The target is a nucleotidyltransferase family protein from Spirulina.

Target sequence: MINRTPHCLEIRPGLAIERDRLATLCQQWQIIKLELFGSVLRDDFHPTSDIDILATFHPTARITFFDLDQIESQLSPLLHNRPIDLTTRRAIEQSHNPIHRAAILNHTRLIYSL

Starting binder sequence: MEKFLKKLEEMKKNMRDDGEAQFYDYVKEVEKEIPNEELVKLLYKYYKKIYYAKSRREKKKIFIEAFKELKKKIKELEKQ

Structure prediction before any mutation:
């Protein structure tokens, strides 16, 4: 087996995610991209902070509000049981608040792509 | 008024993503028909809260309150 990509992606010191487990979860939910945003990318990230995640789904996926809760509960164990706040790119792109939309969409870090 | 209650319950049952787009569509529909100014004011209160919410978790809390209060208001207006 050739191991050119590390088994774990380090989000920040002391916080890493197993790539294979993340990929399996994303495939299950038709996620084509996952991106971090918010305080996890900054110095003001605290032990009690949510990990903010932006998900891009396959265009045919029909993701409900409940599905997002389920995905959060499945992601949390992969991220050291940290609370997850998951939203979708579709929802953010449709937001009526252009400042909030820009703050998220312009400041992300890719952690998974199909 | 009854149609607005039906649509509110459908949105609650079939909410997609973080719910924001569907709620905005509902606000627009009620605003266009202006069935009652108190209902429109209550919708604007929750529209503003959702607009400034920073997370889906925050939006979830707002929607729980909003669905409860909007249903109550619509039912009160049906008795008039």
């Amino acid at each position: 087996m050739i191991n050119r990509t590390p088994h774990c992606l380090e989000i920040r010191p002391g916080l890493a995610i197993e790539r294979d487990r993340l990929a399996t979860l994303c495939q299950q939910w038709q996620i084509i991209k996952l991106e971090l945003f918010g305080s996890v990318l900054r110095d003001d990230f605290h032990p009690t902070s949510d990990i903010d995640i932006l998900a891009t789904f396959h265009p045919t996926a029909r993701i409900t509000f409940f599905d997002l809760d389920q995905i959060e509960s499945q992601l949390s164990p992969l991220l050291h049981n940290r609370p997850i706040d998951l939203t979708t790119r579709r929802a953010i792109e449709q937001s009526h608040n252009p400042i909030h939309r820009a703050a998220i969409l312009n400041h992300t870090r890719l952690i998974y792509s199909l | 008024m009854e149609k607005f209650l039906k649509k509110l319950e459908e949105m609650k049952k079939n909410m997609r993503d973080d719910g924001e787009a569907q709620f905005y569509d509902y606000v627009k529909e009620v605003e266009k028909e202006i069935p009652n100014e108190e209902l429109v004011k209550l919708l604007y209160k929750y529209y503003k809260k959702i607009y400034y919410a920073k997370s889906r978790r925050e939006k979830k809390k707002i929607f729980i309150e909003a669905f409860k209060e909007l249903k109550k208001k619509i039912k009160e207006l049906e008795k008039q």

Every structure and binding outcome described here is computed rather than measured.

The first mutant makes Y44→K and Y52→N in the binder's third helix. Y44 has no lasting target contact, and Y52 only grazes the target's N97. Predicted binding is essentially unchanged, so the starting design remains the running best. Neither new residue engages the target, suggesting that these tyrosines contribute little here.

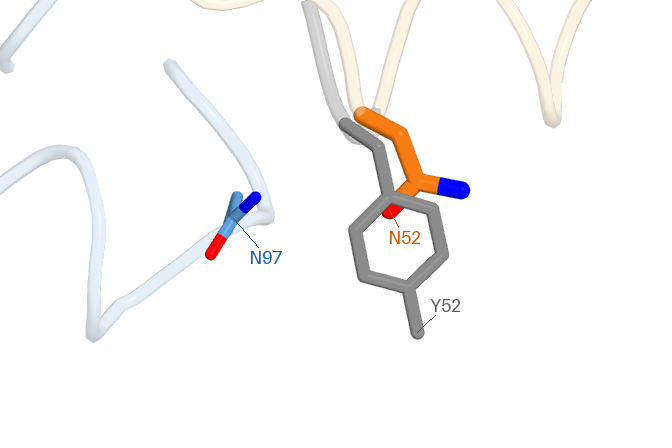
Y52→N beside the target's N97, with the old side chain gray, the new one orange and target residues blue. Throughout, dashed lines are the polar contacts of just the one model drawn; the text follows the consensus of the predictions, so the two can differ.

Next come D18→N, at a loop residue resting on the target's A91, and V27→T, away from the interface. This mutant underperforms badly in silico. N18 lies against the target's R90 and hydrogen-bonds to its Q94, so the contacts do not explain the drop.

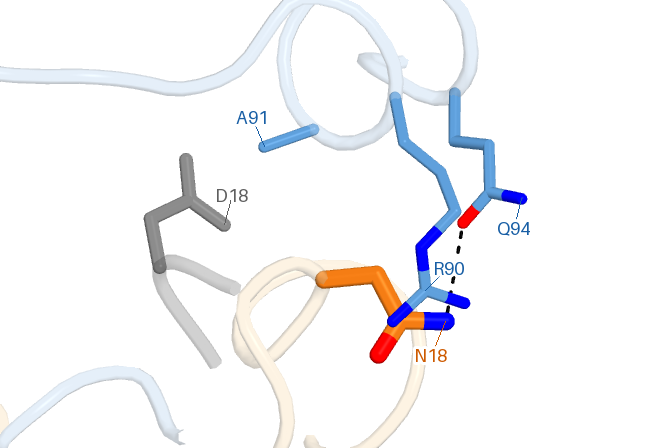
D18→N with the target's R90, A91 and Q94, the old binder laid onto the new pose.

D18→K is combined with Y47→R and S55→D. The old residues respectively touch the target's A91 and hydrogen-bond to its H96 and D85. The mutant is far less likely to bind, by the model, and has no reliable pose. Charge repulsion could contribute, with K18 near the target's R90 and D55 near its D85.

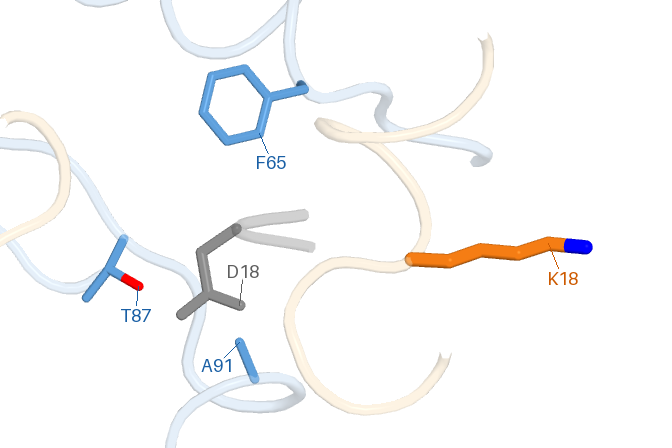
D18→K laid onto the earlier pose, with the target's F65, T87 and A91.

D18→N returns alongside Y52→N, changing the residues next to the target's A91 and N97. Predicted binding is much weaker. Both asparagines keep those contacts, but the binder's D17 loses its backbone hydrogen bond to the target's I63. The first mutant lost that bond harmlessly, so the cause is unclear.

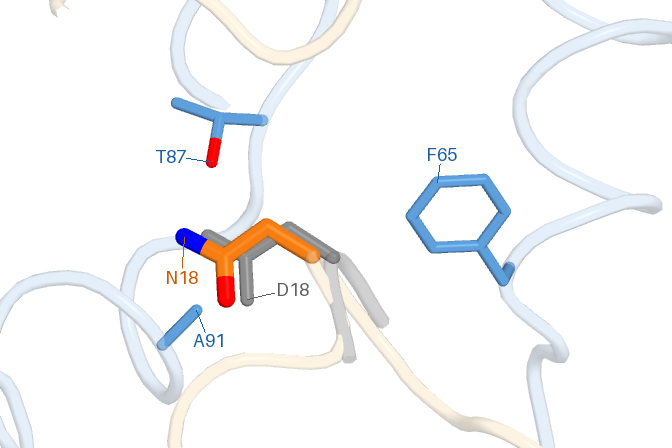
D18→N with the target's F65, T87 and A91.

I34→Y alters a loop residue outside the interface, while Y51→E replaces a ring that lies against the target's H96 and N97, with a backbone hydrogen bond to N97. The pair comes out behind in the prediction. E51 retains these contacts, though a carboxylate may be costlier to bury than the ring.

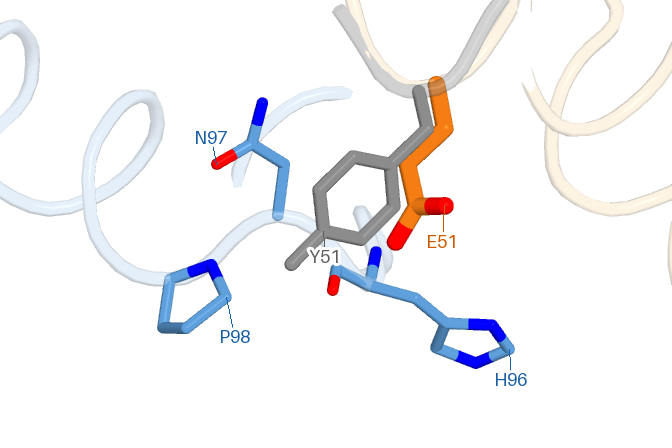
Y51→E with the target's H96, N97 and P98.

The following mutant pairs Y51→N with E20→D, whose glutamate touches and hydrogen-bonds to the target's S95. It is expected to be a much weaker binder. D20 loses S95, and N51 holds the target's N97 but not H96. Both side chains may simply be too short.

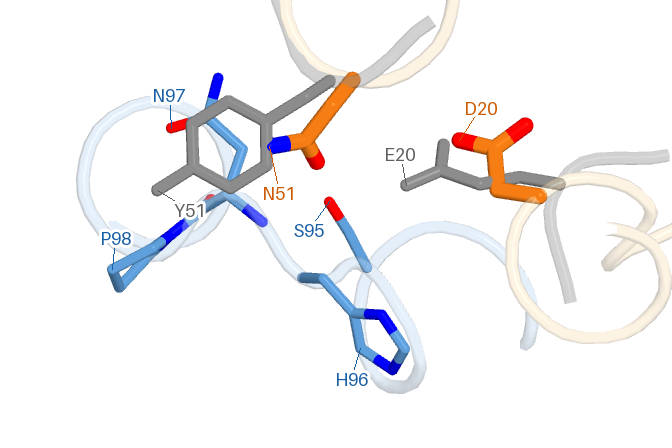
Y51→N and E20→D with the target's S95, H96, N97 and P98.

Y24→L replaces a ring set against the target's H96, and A53→H changes a residue skimming its H100. The prediction puts this mutant far behind. Both contacts persist, but the binder loses hydrogen bonds from D17, Y47 and R57, hinting at a shift in how it sits.

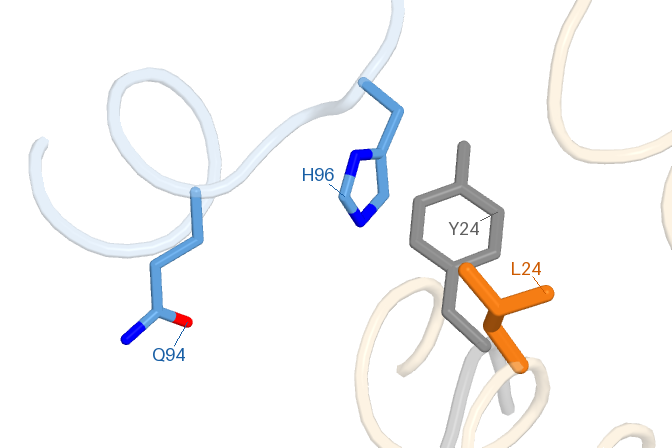
Y24→L with the target's Q94 and H96.

Y47→F removes the hydroxyl that bonds to the target's H96. It comes with R56→Q, at an arginine that forms salt bridges with the target's D69 and E72, lies against F65 and L68, and hydrogen-bonds to F65, D85 and L86. Predicted binding is far weaker, with no dependable pose. Glutamine lacks the charge and reach that this acidic site probably needs.

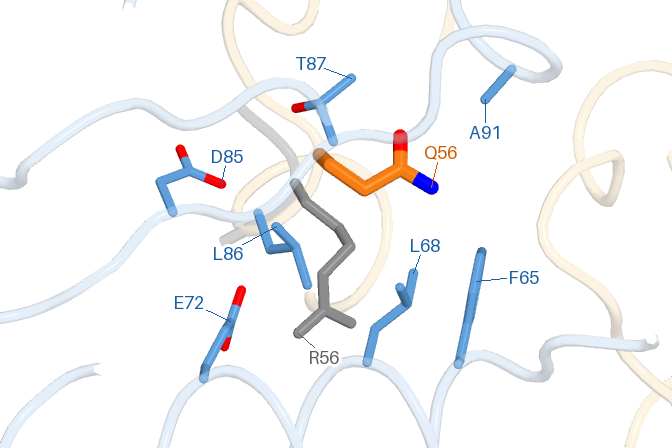
R56→Q with the target's F65, L68, E72, D85, L86, T87 and A91.

The same two positions change in Y47→K and R56→T, joined by D17→L. D17 forms a salt bridge with the target's R90 and hydrogen-bonds to its T88 and I63. By the model, binding becomes much less likely, and no pose is trustworthy. Losing charged anchors on both sides of the site is a plausible cause.

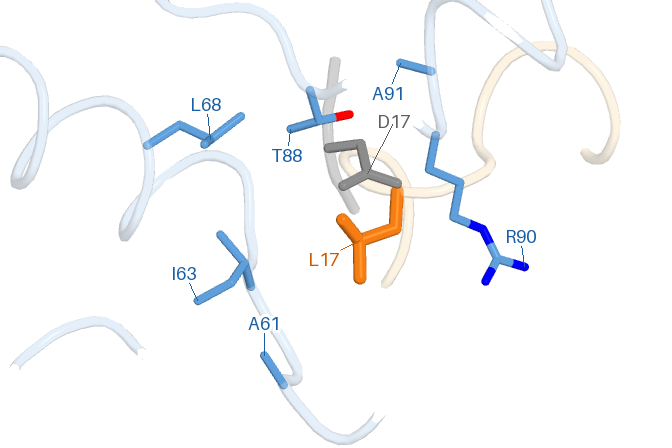
D17→L with the target's A61, I63, L68, T88, R90 and A91.

R16→P replaces a loop arginine close to the target's likewise positive R90, and E78→M changes a residue away from the target. The mutant outperforms the starting design in silico and becomes the running best, with both mutations carried forward. P16 brushes the target's I63, T64 and F65, while the binder's M15, D17 and A21 gain contact with the target's F66, I63 and Q94, respectively. Proline may relieve repulsion and stiffen the loop, although its effect is not separated from that of M78.

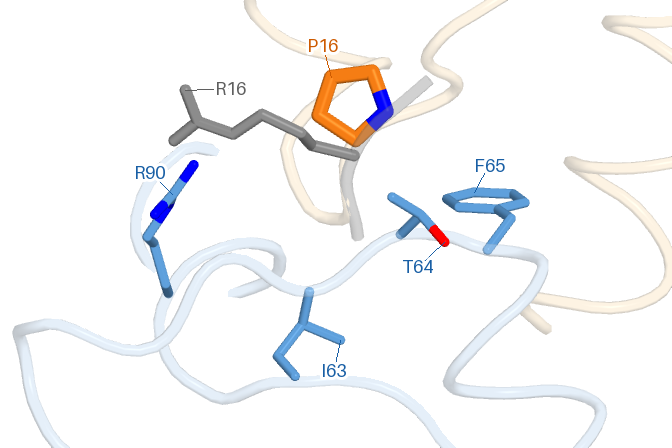
R16→P with the target's I63, T64, F65 and R90.

On this background, A21→F, Y51→H and K54→E change residues beside the target's Q94, its H96 and N97, and its H100, respectively. A much weaker binder is expected. The model finds no convincing pose, leaving crowding by the bulky F21 as just one possibility.

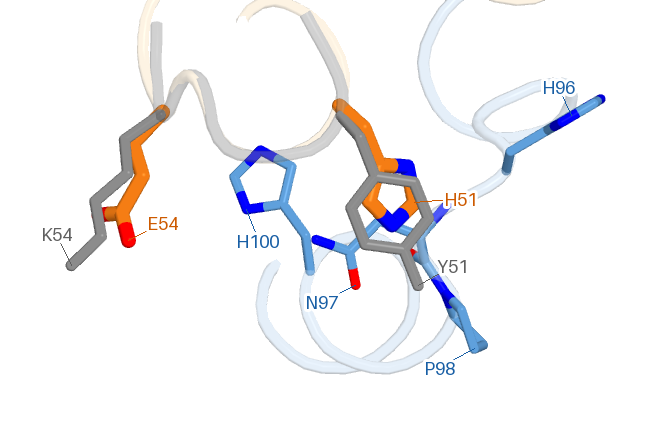
Y51→H and K54→E laid onto the earlier pose, with the target's H96, N97, P98 and H100.

Y51→K again replaces the ring on the target's H96 and N97, this time with K32→E outside the interface. The mutant falls far behind the running best in the prediction. K51 keeps the H96 contact and the backbone bond but no longer rests against N97. Together with the glutamate result, this suggests that charge suits position 51 poorly.

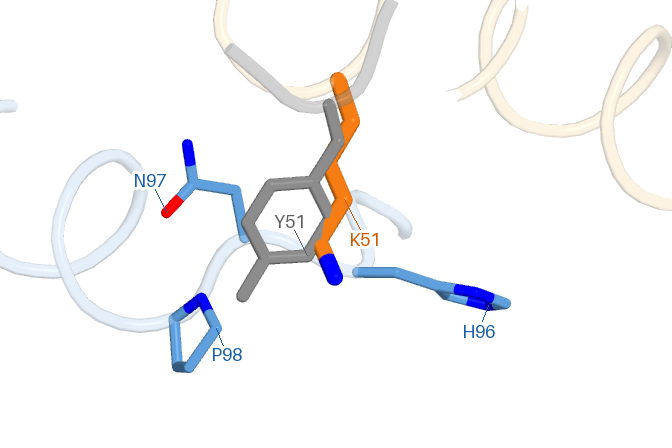
Y51→K with the target's H96, N97 and P98.

Y51→F is tried with R57→Y, at an arginine that forms salt bridges with the target's D50 and D85 and hydrogen-bonds to its I84 backbone. Predicted binding is much weaker, and the pose is uncertain. Phenylalanine lacks only tyrosine's hydroxyl, so the lost positive charge at 57 seems the likelier cause.

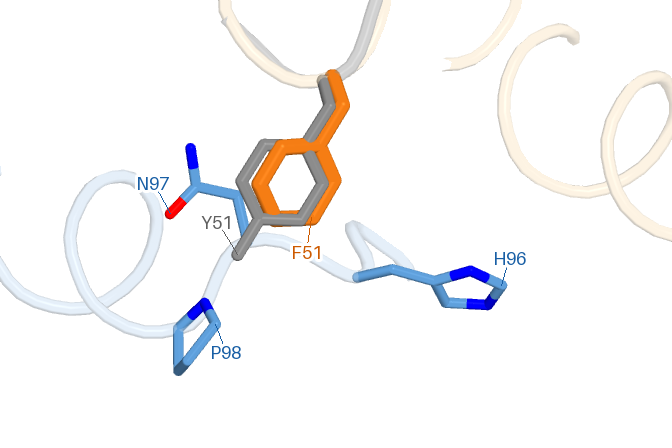
Y51→F with the target's H96, N97 and P98.

Y24→G and F63→W alter binder rings that touch the target's H96 and F65, respectively. This pair underperforms severely in silico and yields no credible pose. Glycine offers no side chain and tends to destabilize helices, while tryptophan may be too large.

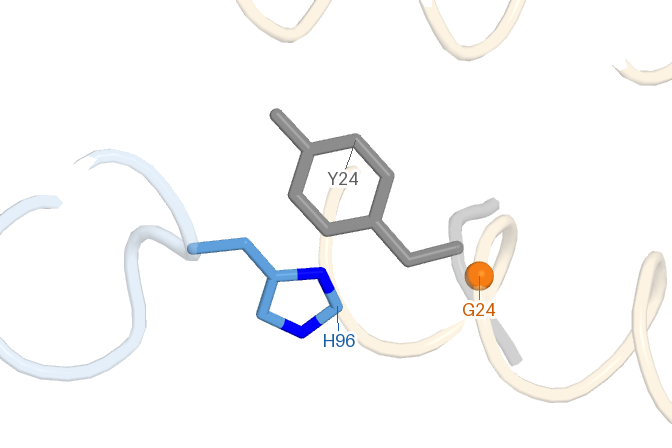
Y24→G with the target's H96.

S55→H changes a residue just touching the target's D85, and R56→K changes the arginine paired with its D69 and E72. The mutant is much less likely to bind, by the model. H55 hydrogen-bonds to the target's D52, and K56 keeps the salt bridges but loses the bonds to the target's F65 and L86 backbone. Charge alone may not replace arginine's branched array of hydrogen-bond donors.

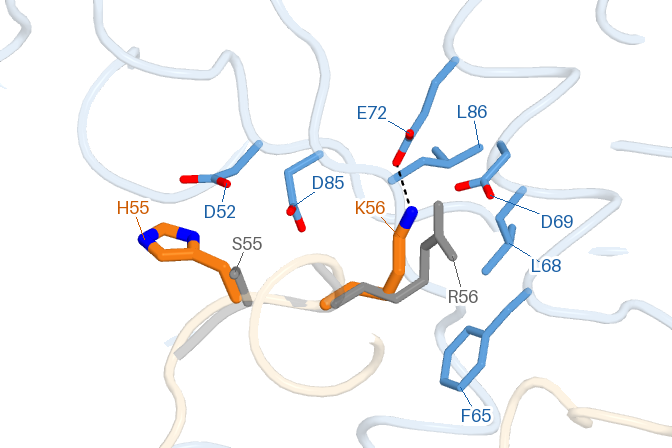
R56→K and S55→H with the target's D52, F65, L68, D69, E72, D85 and L86.

R56→E and R57→Y replace both arginines facing the target's acidic residues, while N14→F changes a residue grazing its T64 and F66. Predicted binding is far weaker, with no settled pose. Neither replacement can preserve the salt bridges, and E56 probably repels the target's D69 and E72.

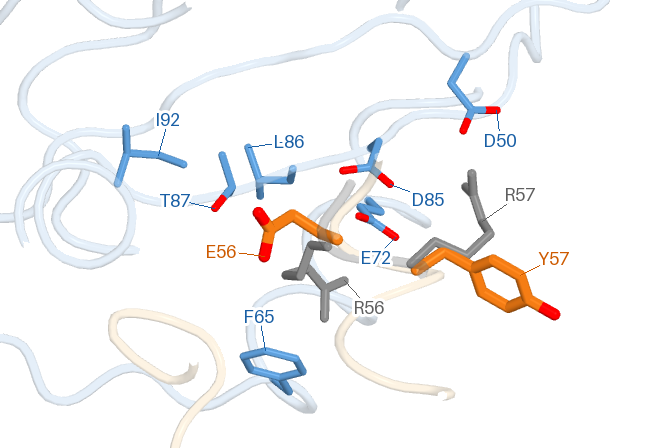
R56→E and R57→Y laid onto the earlier pose, with the target's D50, F65, E72, D85, L86, T87 and I92.

The next mutant combines M11→L, D18→N and Y51→Q. M11 has no lasting target contact, D18 now only skims the target's R90, A91 and Q94, and Y51 lies on its H96 and N97. The combination comes out ahead in the prediction, and all three enter the running best. N18 hydrogen-bonds to R90 and Q94, while Q51 adds a hydrogen bond to the H96 backbone. Glutamine may offer the right reach without a charge. D18→N also appeared in two mutants that fared poorly, so its value may depend on context, and no mutation here can take sole credit.

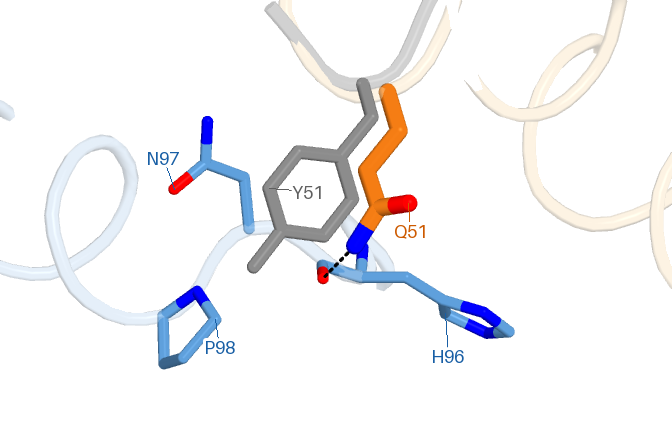
Y51→Q with the target's H96, N97 and P98.

G19→I in the binder's second helix and K59→L in its fourth change residues with no persistent target contact. Predicted binding is stronger, and both are kept in the running best. I19 and L59 each settle against the target's F65, while the binder's F63 loses that contact and its E20 regains contact with the target's S95. Enclosing the F65 ring with hydrophobic side chains probably accounts for the gain.

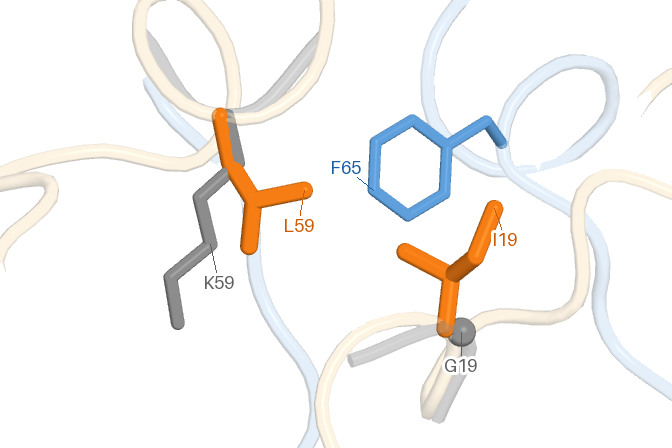
G19→I and K59→L with the target's F65.

D17→Y replaces the aspartate that bonds to the target's T88 and R90, and K54→L changes a residue lightly touching its H100. The mutant is expected to be a much weaker binder than the running best. L54 rests on H100, and Y17 spreads over the target's I63, T88, R90 and A91, hydrogen-bonding to R90. However, the salt bridge and the T88 hydrogen bond disappear, as does the binder's N18 bond to R90. The added nonpolar contact apparently cannot replace this polar network.

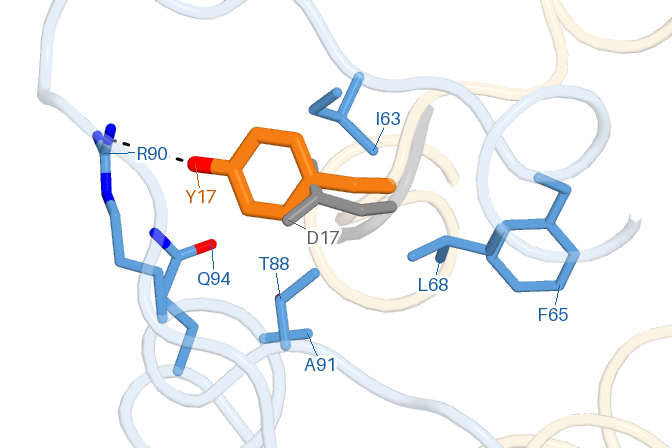
D17→Y with the target's I63, F65, L68, T88, R90, A91 and Q94.

The overall best design carries M11→L, R16→P, D18→N, G19→I, Y51→Q, K59→L and E78→M. Its predicted binding is far stronger than that of the starting design, and its interface is modelled with confidence.

Final binder sequence: MEKFLKKLEELKKNMPDNIEAQFYDYVKEVEKEIPNEELVKLLYKYYKKIQYAKSRRELKKIFIEAFKELKKKIKELMKQ

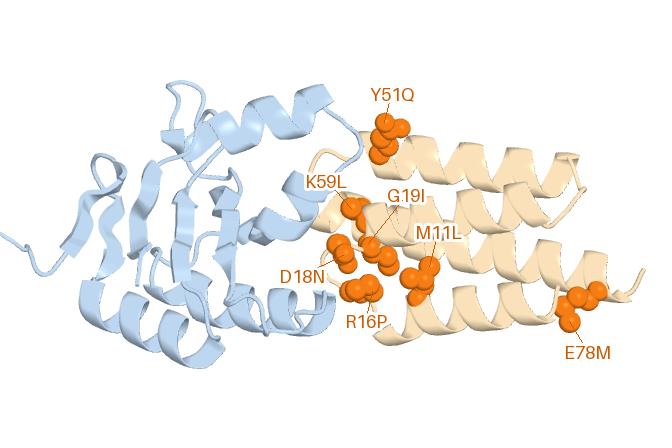
The final complex, with the target pale blue, the binder pale orange and side chains that differ from the start as orange spheres.

The predictions favor a binder that combines charged anchors with a hydrophobic cradle. Arginine at binder position 56 meets the target's D69, E72 and nearby backbone, arginine at 57 meets its D50 and D85, and aspartate at 17 meets its T88 and R90. The binder's M15, I19, L59 and the aliphatic part of K60 surround the target's F65, with K60 also pairing with D69. Backbone hydrogen bonds from binder residues 15 and 17 fasten the loop to the target's F65 and I63.

Along the target's stretch from R90 to N97, the predictions favor polar side chains of suitable length, namely the binder's N18, E20 and Q51, together with its Y24 ring against the target's H96. They weigh against replacing D17, R56 or R57, even with lysine at 56, against shrinking residues 20 or 24, and against charge at 51. A positive residue at 16, near the target's R90, also looks best avoided. Because every mutant carries several changes, these single-position preferences remain inferences.